# Antibody mutations against a bacterial Cro/C1-type helix-turn-helix DNA-binding domain

Target sequence: MTDVVALRKCIEDSGMTMVFISNKTGMLRETLYNRLSDKKSDFKASEIIKLSDVLGLSNKERDAIFFANESELNSRTEDEAKEVV

Starting Fv: VH: EVQLQESGPSLVKPSQTLSLTCSVTGDSITSKLWSWIRKFPGNKLEYMGYIYYDGDIFYHPSLKSRISITRDTSKNQHYLQLSSVTTEDTATYYCANNLWAYWGEGTLVTVSA VL: DIVLTQSPATLSVTPGDSVSLSCRASQSVQKKLHWYQQKSHESPRLLIKYASTLQSGIPSRFSGSGSGTDFTLSINSVETEDFGMYFCQQNEDDPITFGGGTKLEIK

Structure prediction before any mutation:
Amino acid sequence: MTDVVALRKCIEDSGMTMVFISNKTGMLRETLYNRLSDKKSDFKASEIIKLSDVLGLSNKERDAIFFANESELNSRTEDEAKEVV
Amino acid sequence: EVQLQESGPSLVKPSQTLSLTCSVTGDSITSKLWSWIRKFPGNKLEYMGYIYYDGDIFYHPSLKSRISITRDTSKNQHYLQLSSVTTEDTATYYCANNLWAYWGEGTLVTVSA
Amino acid sequence: DIVLTQSPATLSVTPGDSVSLSCRASQSVQKKLHWYQQKSHESPRLLIKYASTLQSGIPSRFSGSGSGTDFTLSINSVETEDFGMYFCQQNEDDPITFGGGTKLEIK
């Protein structure tokens, strides 16, 4: 589950234009805004990778944002098994 | 506390290159978006260009042929070069962090023969 | 380029008056519209970010509203230190642009 509030803050703190983020991630601006408006948004794995890259997120920051509450509920299988990457 | 300070010559002759340095303390230039902005006589503000945390750069299209923005992450500095200046480039030049309201004090650069 | 049109160009008021400054974008900037104050011989000062979020350290008499293309900065009970230039700025699209400014001056 994505912490949409933390993600929005990270985008805002970056100062990047939404056009720049859209171009770097390949996500349409409308898709970005729709994802950010829904507290239960799911991002695809490819979107998480590209957003994390554009925003310069560490693995810890990425996990804190994109696997917040869902990470707590389902994290035992996904968190531990995938951290090697 | 984040602080920004512009430095460079205050007078440049037409056709020369304007070169300015922005020194940043209190934050890393790799963690945020950092920009060069100028204010013309008459209170018109223009973003000249900005450098993203990953080193990618946007230049204002009207300046693209004359502008260069670079950085030195080990010195925590950004640099502006504007070539082939004219009197129309006379302005106060600022470096800034766009969204947390940290601006340098600004430096007036006059282009005059 | 997204053009930001500010109105009025000049606003003359007496301290204690309440005022509203307008910024209109040539296309939607969603909520990525920010307001700055600049006094003579000073650097710009961020007042409002993302249309309506008050920047830390800015007096609560300042407020912002709007979305899309029409935005307003409001000052409730203008104080003498509020006179100066006010600019809006957008970062939805490249290039980042400023409005032409509104001068708030004493009547």
């Amino acid at each position: 589950m994505t912490d949409v509030v933390a993600l929005r803050k990270c985008i805002e703190d970056s100062g990047m234009t939404m056009v720049f983020i859209s171009n770097k991630t390949g996500m349409l601006r409308e898709t970005l805004y729709n994802r950010l408006s829904d507290k239960k948004s799911d991002f695809k794995a490819s979107e998480i990778i590209k957003l994390s890259d554009v925003l310069g997120l560490s693995n810890k920051e990425r996990d804190a944002i994109f696997f917040a509450n869902e990470s707590e509920l389902n994290s035992r299988t996904e968190d531990e098994a995938k951290e090697v990457v | 506390e984040v602080q920004l300070q512009e430095s460079g010559p205050s007078l440049v002759k037409p056709s020369q290159t304007l070169s300015l340095t922005c020194s940043v303390t209190g934050d890393s230039i790799t963690s945020k978006l950092w920009s060069w902005i100028r204010k013309f006589p008459g209170n018109k503000l223009e973003y000249m260009g900005y450098i993203y945390y990953d080193g990618d750069i946007f230049y204002h299209p009207s300046l693209k042929s004359r502008i260069s923005i670079t950085r030195d992450t080990s010195k925590n500095q950004h640099y502006l070069q504007l070539s082939s200046v004219t009197t129309e480039d006379t302005a106060t030049y600022y470096c800034a962090n766009n969204l947390w309201a940290y601006w340098g004090e600004g430096t007036l650069v006059t282009v005059s023969a | 380029d997204i053009v930001l049109t500010q109105s009025p160009a000049t606003l003359s008021v007496t301290p204690g008056d309440s005022v509203s400054l307008s910024c209109r974008a040539s296309q939607s900037v969603q909520k990525k519209l920010h307001w700055y104050q600049q006094k003579s011989h000073e650097s710009p000062r961020l007042l409002i970010k993302y249309a309506s979020t008050l920047q830390s350290g800015i007096p609560s008499r300042f407020s912002g509203s709007g979305s899309g293309t029409d935005f307003t900065l409001s000052i409730n009970s203008v104080e003498t230190e509020d006179f100066g230039m006010y600019f809006c700025q957008q970062n939805e699209d490249d290039p980042i642009t400023f409005g032409g400014g509104t001068k708030l001056e004493i009547k």

The site included the target's Glu12 to Phe20 stretch, helical residues Lys24, Arg29 and Tyr33, and the Asp53 to Gly56 segment. Antibody residues are marked VH or VL and numbered sequentially along each chain. The structures and every effect on binding came from computation, and nothing was measured. Each mutant was compared with the parent, the best design up to then.

## 1. VL Glu92

Glutamate 92 was changed to valine in CDR-L3. It had formed a salt bridge with target Arg29, hydrogen-bonded to and packed against Tyr33, and paired backbones with Met18. Predicted affinity was far lower. No reliable complex emerged, probably because valine cannot replace the carboxylate's polar bonds.

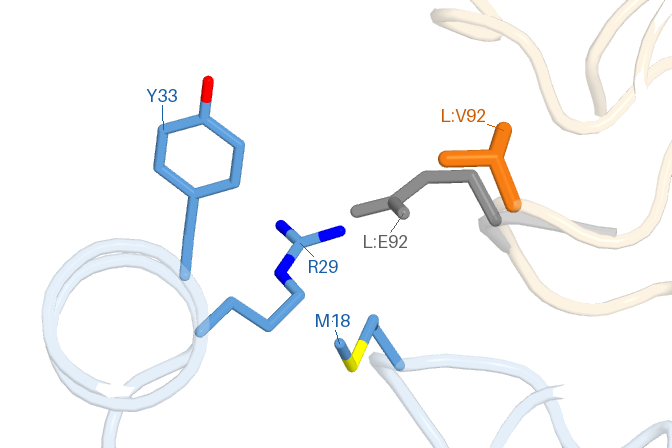
VL glutamate 92 (gray) to valine (orange), with target Met18, Arg29 and Tyr33 (blue). Each close-up shows one of several predicted models, with close polar atoms joined by dashes; some don't hold up in repeat predictions, and the text doesn't count them.

## 2. VL Asp94

Aspartate 94, a CDR-L3 residue that touched and hydrogen-bonded to target Thr17, was changed to threonine. This was predicted to be severely damaging. The binding mode became uncertain, suggesting that a hydroxyl could not stand in for the carboxylate.

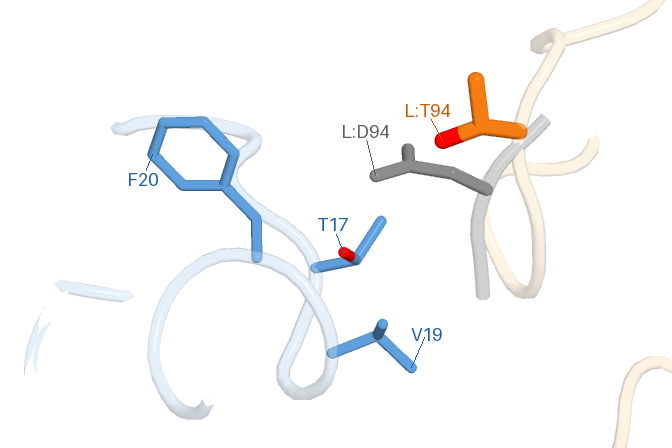
VL aspartate 94 to threonine, with target Thr17, Val19 and Phe20.

## 3. VH Trp100

Tryptophan 100 was changed to lysine in CDR-H3, where it had made no lasting target contact. The mutation was predicted to be advantageous and was kept. The lysine lay against target Asp13, which also gained a salt bridge from VL Lys49, although VH Asp56 stopped packing on Lys24. Positive charge plausibly suited this acidic patch.

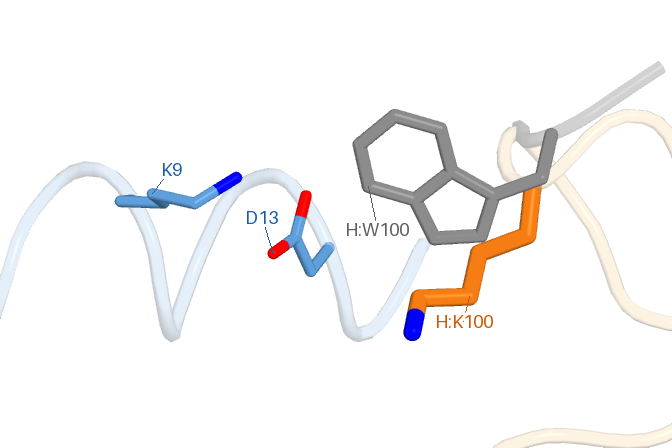
VH tryptophan 100 to lysine, with target Lys9 and Asp13.

## 4. VL Gln30

In CDR-L1, glutamine 30, which rested on target Tyr33, was changed to glutamate. The result was predicted to be neutral, so the parent stayed. Glutamate kept the contact, presumably through its similar shape, while the VL Lys49 bridge to Asp13 and VH Leu99 packing on Gly15 disappeared.

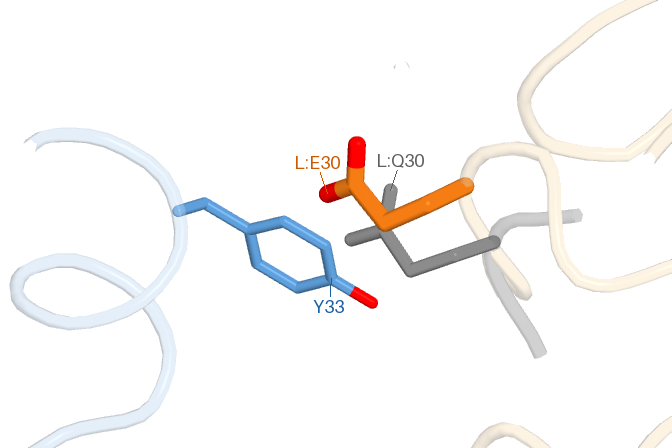
VL glutamine 30 to glutamate, with target Tyr33.

## 5. VH Tyr52 and VL Asp94

VH tyrosine 52 to asparagine was combined with VL aspartate 94 to asparagine. The CDR-H2 tyrosine had covered target Met16 and Phe20, and the aspartate had bonded to Thr17. The pair was predicted to be strongly deleterious. No dependable pose remained, and the loss of the ring could not be separated from that of the charge.

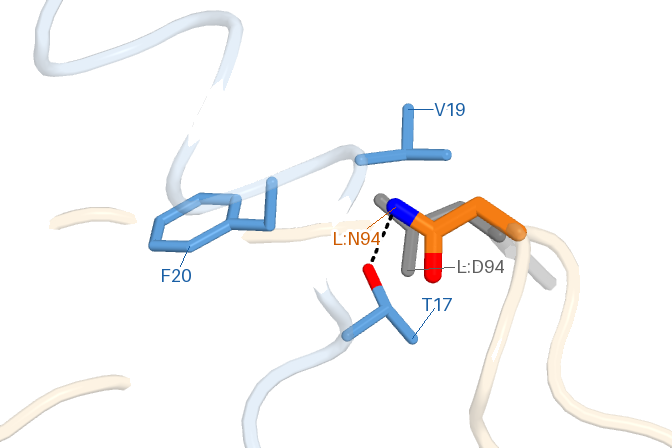
VL aspartate 94 to asparagine, with target Thr17, Val19 and Phe20.

## 6. VH Tyr53 and VL Gln30

This mutant carried VH tyrosine 53 to histidine and VL glutamine 30 to tyrosine. In CDR-H2, Tyr53 had touched target Met16 and Asp53 through Gly56, hydrogen-bonding to the Asp53 and Val54 backbone; Gln30 had touched Tyr33.

Predicted affinity was higher, and both mutations were carried forward. Histidine kept those bonds with less packing, the new tyrosine met Tyr33, and VL Lys49 lost its Asp13 bridge. Aromatic packing may have helped, but neither mutation was tested alone.

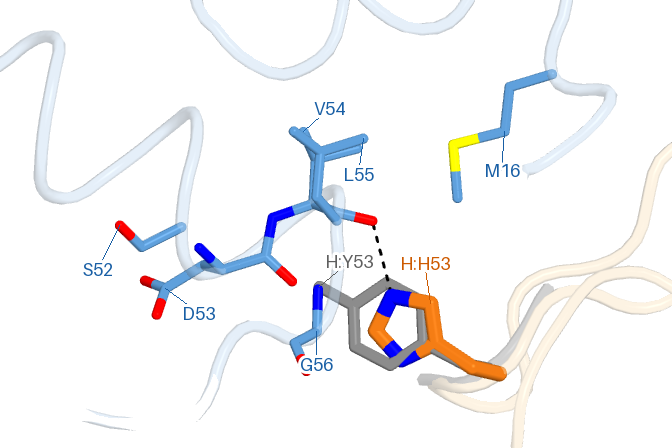
VH tyrosine 53 to histidine, with target Met16 and Ser52 through Gly56.

## 7. VL Tyr50 and Asp94

Tyrosine 50 to phenylalanine, in CDR-L2, accompanied aspartate 94 to glycine. The tyrosine had packed on target Glu12 and bonded to its backbone, while the aspartate held Thr17. Predicted affinity fell sharply. Phenylalanine kept only the packing, and glycine hardly reached Thr17. Earlier results at position 94 made glycine the likelier cause.

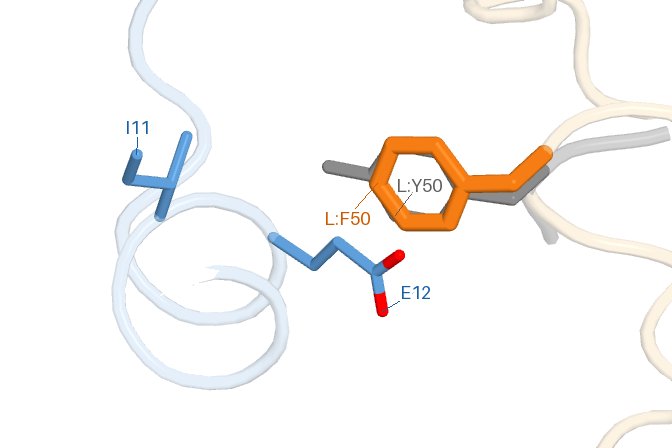
VL tyrosine 50 to phenylalanine, with target Ile11 and Glu12.

## 8. VL Lys32

Lysine 32 of CDR-L1, which lay against target Met18, was changed to arginine. Predicted to be beneficial, this mutant became the parent. Arginine preserved the packing and added a hydrogen bond to the Met16 backbone, probably through the greater reach of its guanidinium group.

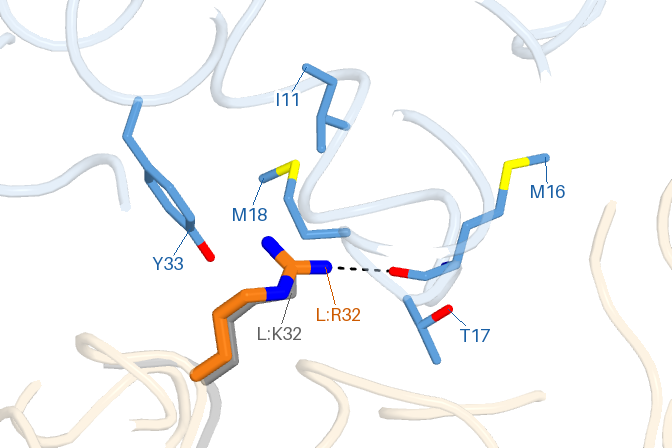
VL lysine 32 to arginine, with target Met16, Met18 and Tyr33.

## 9. VH Leu33, VH Asp54 and VL Asn91

The mutations were VH leucine 33 to proline, VH aspartate 54 to asparagine and VL asparagine 91 to aspartate. The old residues had, respectively, packed on target Met16, formed a salt bridge with Lys24 and bonded to the Gly15 backbone.

The set was predicted to be tolerated and was not kept. Proline contacted Ser14 and Gly15, both polar interactions vanished, and VH His53 and Leu99 lost packing. New contacts, including VL Glu92 against Met18, may have compensated.

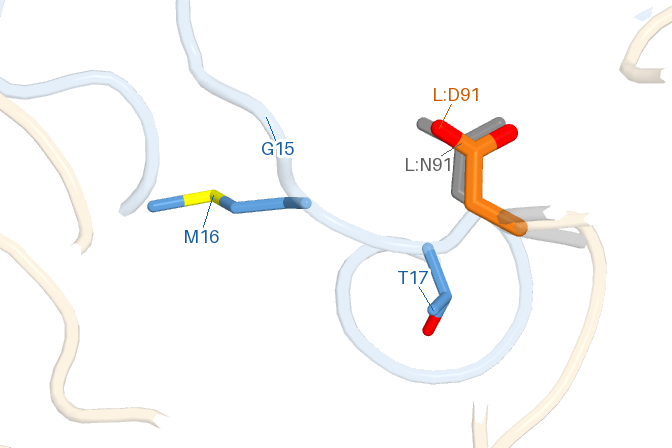
VL asparagine 91 to aspartate, with target Gly15, Met16 and Thr17.

## 10. VL Tyr50

Tyrosine 50, still packed on target Glu12 and bonded to its backbone, was changed to histidine. Predicted affinity was essentially unchanged, and the parent was retained. Histidine packed without the hydrogen bond, implying that the bond was dispensable.

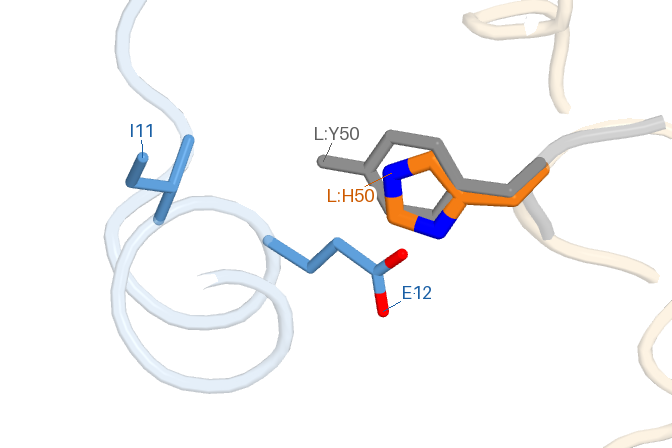
VL tyrosine 50 to histidine, with target Ile11 and Glu12.

## 11. VL Glu92

Glutamate 92 was changed to leucine. Its side chain had engaged target Arg29 and Tyr33, and its backbone Met18 and Val19. The mutation was predicted to be highly damaging. The backbone bonds survived and VL Arg32 gained contact with Val85, but the Arg29 and Tyr33 interactions were gone. As with valine, the missing carboxylate was the likely reason.

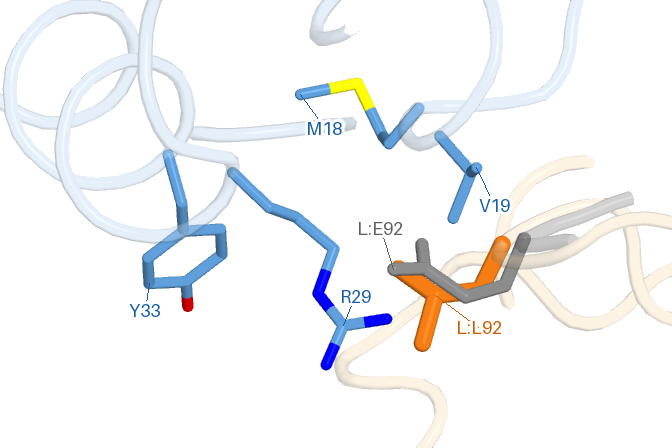
VL glutamate 92 to leucine, with target Met18, Val19, Arg29 and Tyr33.

## 12. VH His53 and VL Asp94

VH histidine 53 to tyrosine was paired with VL aspartate 94 to asparagine. Histidine had lain along target Val54 to Gly56, bonding to the backbone of Asp53, Val54 and Gly56; aspartate had bonded to Thr17.

Predicted affinity was lower. Both replacements kept these contacts and tyrosine added Met16, but VH Asp54 lost Lys24 and VH Leu99 lost Gly15. Those losses or the missing charge at 94 could have been responsible.

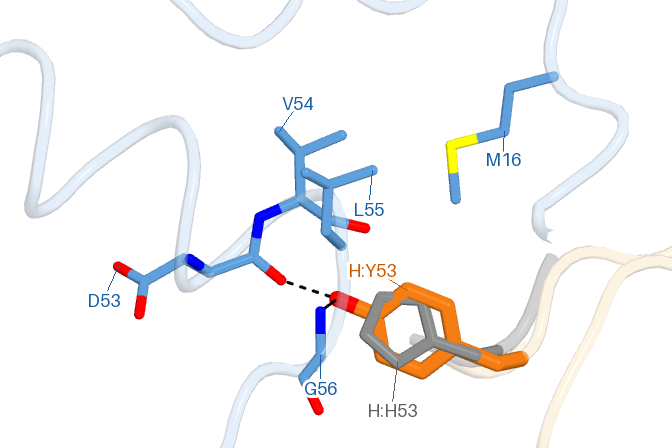
VH histidine 53 to tyrosine, with target Met16 and Asp53 through Gly56.

## 13. VL Arg32 and Thr53

Arginine 32 to tyrosine came with threonine 53 to arginine in CDR-L2. Arg32 had bonded to the target's Met16 backbone and touched Met18, whereas Thr53 had no persistent contact.

The combination was predicted to be very deleterious. Arg53 gained a salt bridge to Glu12, and VL Asn91 bonded to Met16. Tyr32 lost its own Met16 bond and packed on Met18 and Tyr33, while VL Glu92 stopped packing on Tyr33. The ring may have crowded that glutamate, though neither mutation was isolated.

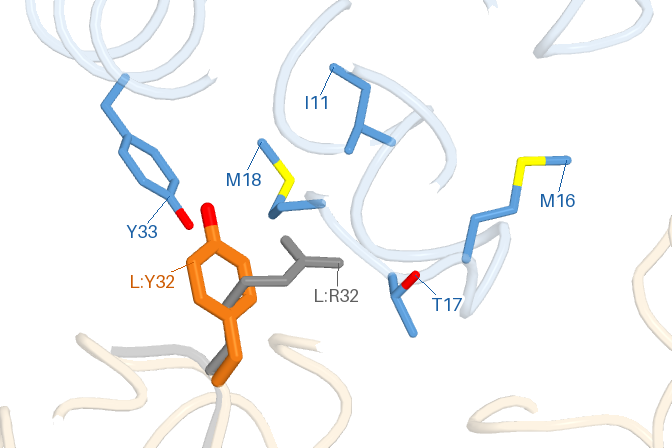
VL arginine 32 to tyrosine, with target Met16, Met18 and Tyr33.

## 14. VH Leu33, VH Tyr52 and VL Arg32

This mutant combined VH leucine 33 to alanine, VH tyrosine 52 to asparagine and VL arginine 32 to lysine. All had contacted target Met16, with Tyr52 also touching Phe20 and Arg32 touching Met18.

They were predicted to be neutral together, leaving the parent in place. The antibody shifted: Ala33 paired backbones with Asp13, Asn52 grazed Ser14 and Met16, and VL Lys32 met Tyr33. Fresh VH contacts along Asp13 to Gly15 perhaps offset the losses.

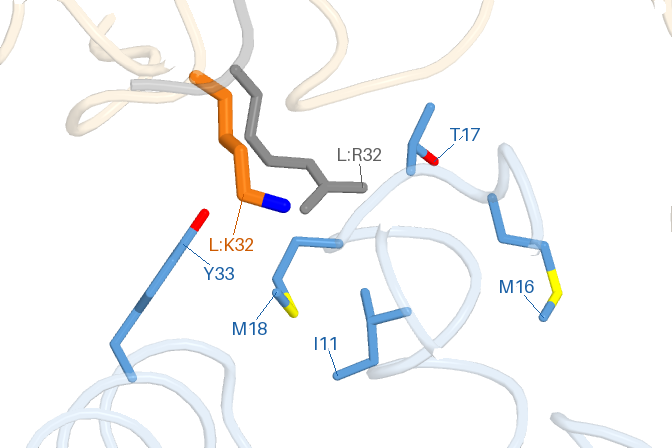
VL arginine 32 to lysine, with target Met16, Met18 and Tyr33.

## 15. VH Tyr52, VH Asn98 and VL Asp94

VH tyrosine 52 to threonine and VH asparagine 98 to glycine joined VL aspartate 94 to tryptophan. Tyr52 had covered target Met16 and Phe20, Asn98 had no stable partner, and Asp94 had bonded to Thr17.

Much lower affinity was predicted. Threonine kept Met16, glycine skimmed Asp13 to Gly15, and tryptophan only brushed Thr17. Losing Asp94 was again a plausible cause, though the VH Asp54 bridge to Lys24 also disappeared.

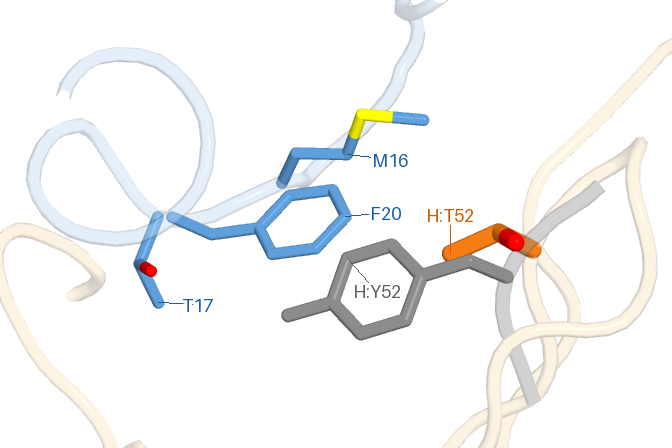
VH tyrosine 52 to threonine, with target Met16, Thr17 and Phe20.

## 16. VH His53

Histidine 53, bonded to the target backbone at Asp53, Val54 and Gly56, was changed to arginine. This was predicted to be tolerated, without displacing the parent. Arginine packed on Leu55 and Gly56 but lost the bonds, possibly balanced by a new one from VH Tyr52 to Thr17.

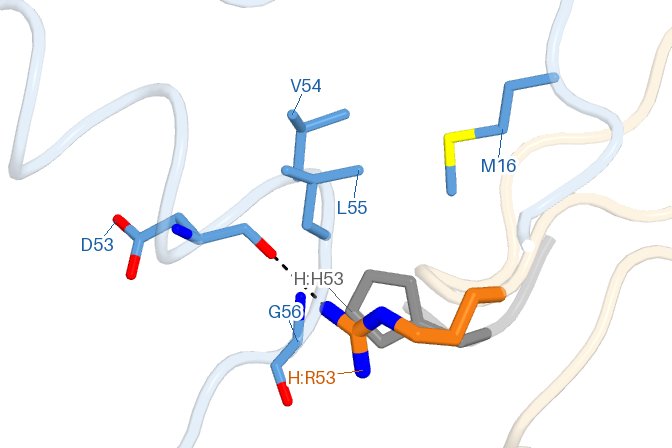
VH histidine 53 to arginine, with target Met16 and Asp53 through Gly56.

## 17. VH Tyr50, VH Tyr52 and VL Tyr50

The mutations were VH tyrosine 50 to arginine, VH tyrosine 52 to valine and VL tyrosine 50 to valine. These rings had, respectively, grazed target Thr17, covered Met16 and Phe20, and packed on and bonded to Glu12.

The trio was predicted to be advantageous and was adopted. Both new VH residues touched the target only lightly, and VL Val50 still packed on Glu12. VL Asn91 gained bonds to the Met16 and Met18 backbone, although VL Lys49 approached the like-charged Lys9. Removing bulky rings may have let CDR-L3 settle better, but no single mutation could be credited.

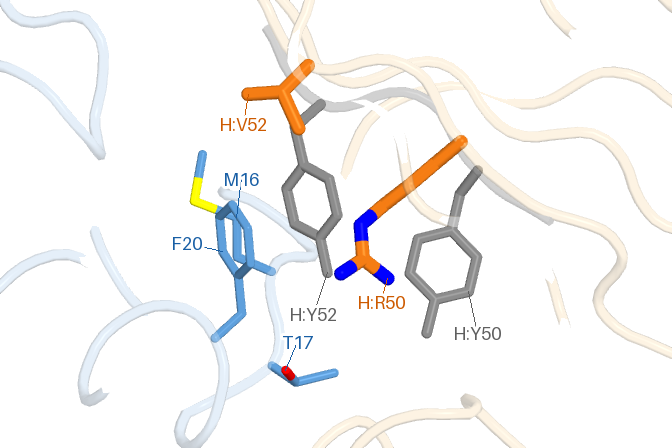
VH tyrosine 52 to valine and tyrosine 50 to arginine, with target Met16, Thr17 and Phe20.

## 18. VH Arg50 and Asp56

Arginine 50 to valine was combined with aspartate 56 to threonine, both in CDR-H2. Arginine had skimmed target Thr17 and Phe20; aspartate had packed on Phe20 and formed a salt bridge with Lys24.

Predicted affinity stayed about level, and the parent stood. Val50 had no steady contact, Thr56 kept only Phe20, and VL Asn91 lost its new bonds. Added packing by VH Lys32 on Met16 and Leu55, and by VH Val52 on Met16, may have made up the difference.

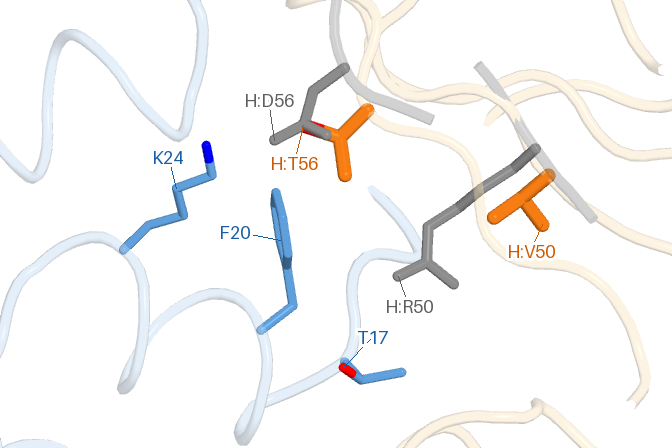
VH aspartate 56 to threonine and arginine 50 to valine, with target Thr17, Phe20 and Lys24.

## Final design and target preferences

Mutant 17 was the best overall, with a confidently modelled interface and far higher predicted affinity than the start. It carried VH Arg50, Val52, His53 and Lys100, and VL Tyr30, Arg32 and Val50.

Final Fv: VH: EVQLQESGPSLVKPSQTLSLTCSVTGDSITSKLWSWIRKFPGNKLEYMGRIVHDGDIFYHPSLKSRISITRDTSKNQHYLQLSSVTTEDTATYYCANNLKAYWGEGTLVTVSA VL: DIVLTQSPATLSVTPGDSVSLSCRASQSVYKRLHWYQQKSHESPRLLIKVASTLQSGIPSRFSGSGSGTDFTLSINSVETEDFGMYFCQQNEDDPITFGGGTKLEIK

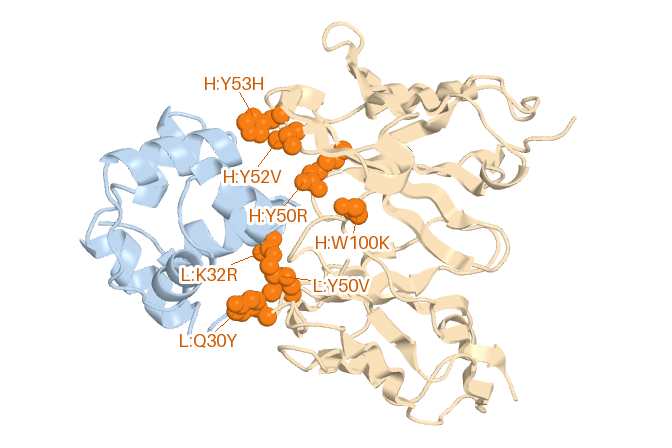
The final complex, with target in pale blue, antibody in pale orange and mutated side chains as orange spheres.

The predictions favored an interface anchored by CDR-L3, with glutamate at VL 92 facing target Arg29 and Tyr33, and aspartate at VL 94 facing Thr17. They also favored hydrogen bonds to the target's Met16 to Val19 backbone, including one from arginine at VL 32, and lysine at VH 100 near Asp13. Histidine at VH 53 beside Leu55 and tyrosine at VL 30 against Tyr33 were favored as a pair, though arginine served about equally at VH 53. VH 50, VH 52 and VL 50 did not need aromatic rings.

The predictions argued against hydrophobic residues at VL 92, against every replacement tried at VL 94 (mostly in combinations), and against pairing tyrosine at VL 32 with arginine at VL 53.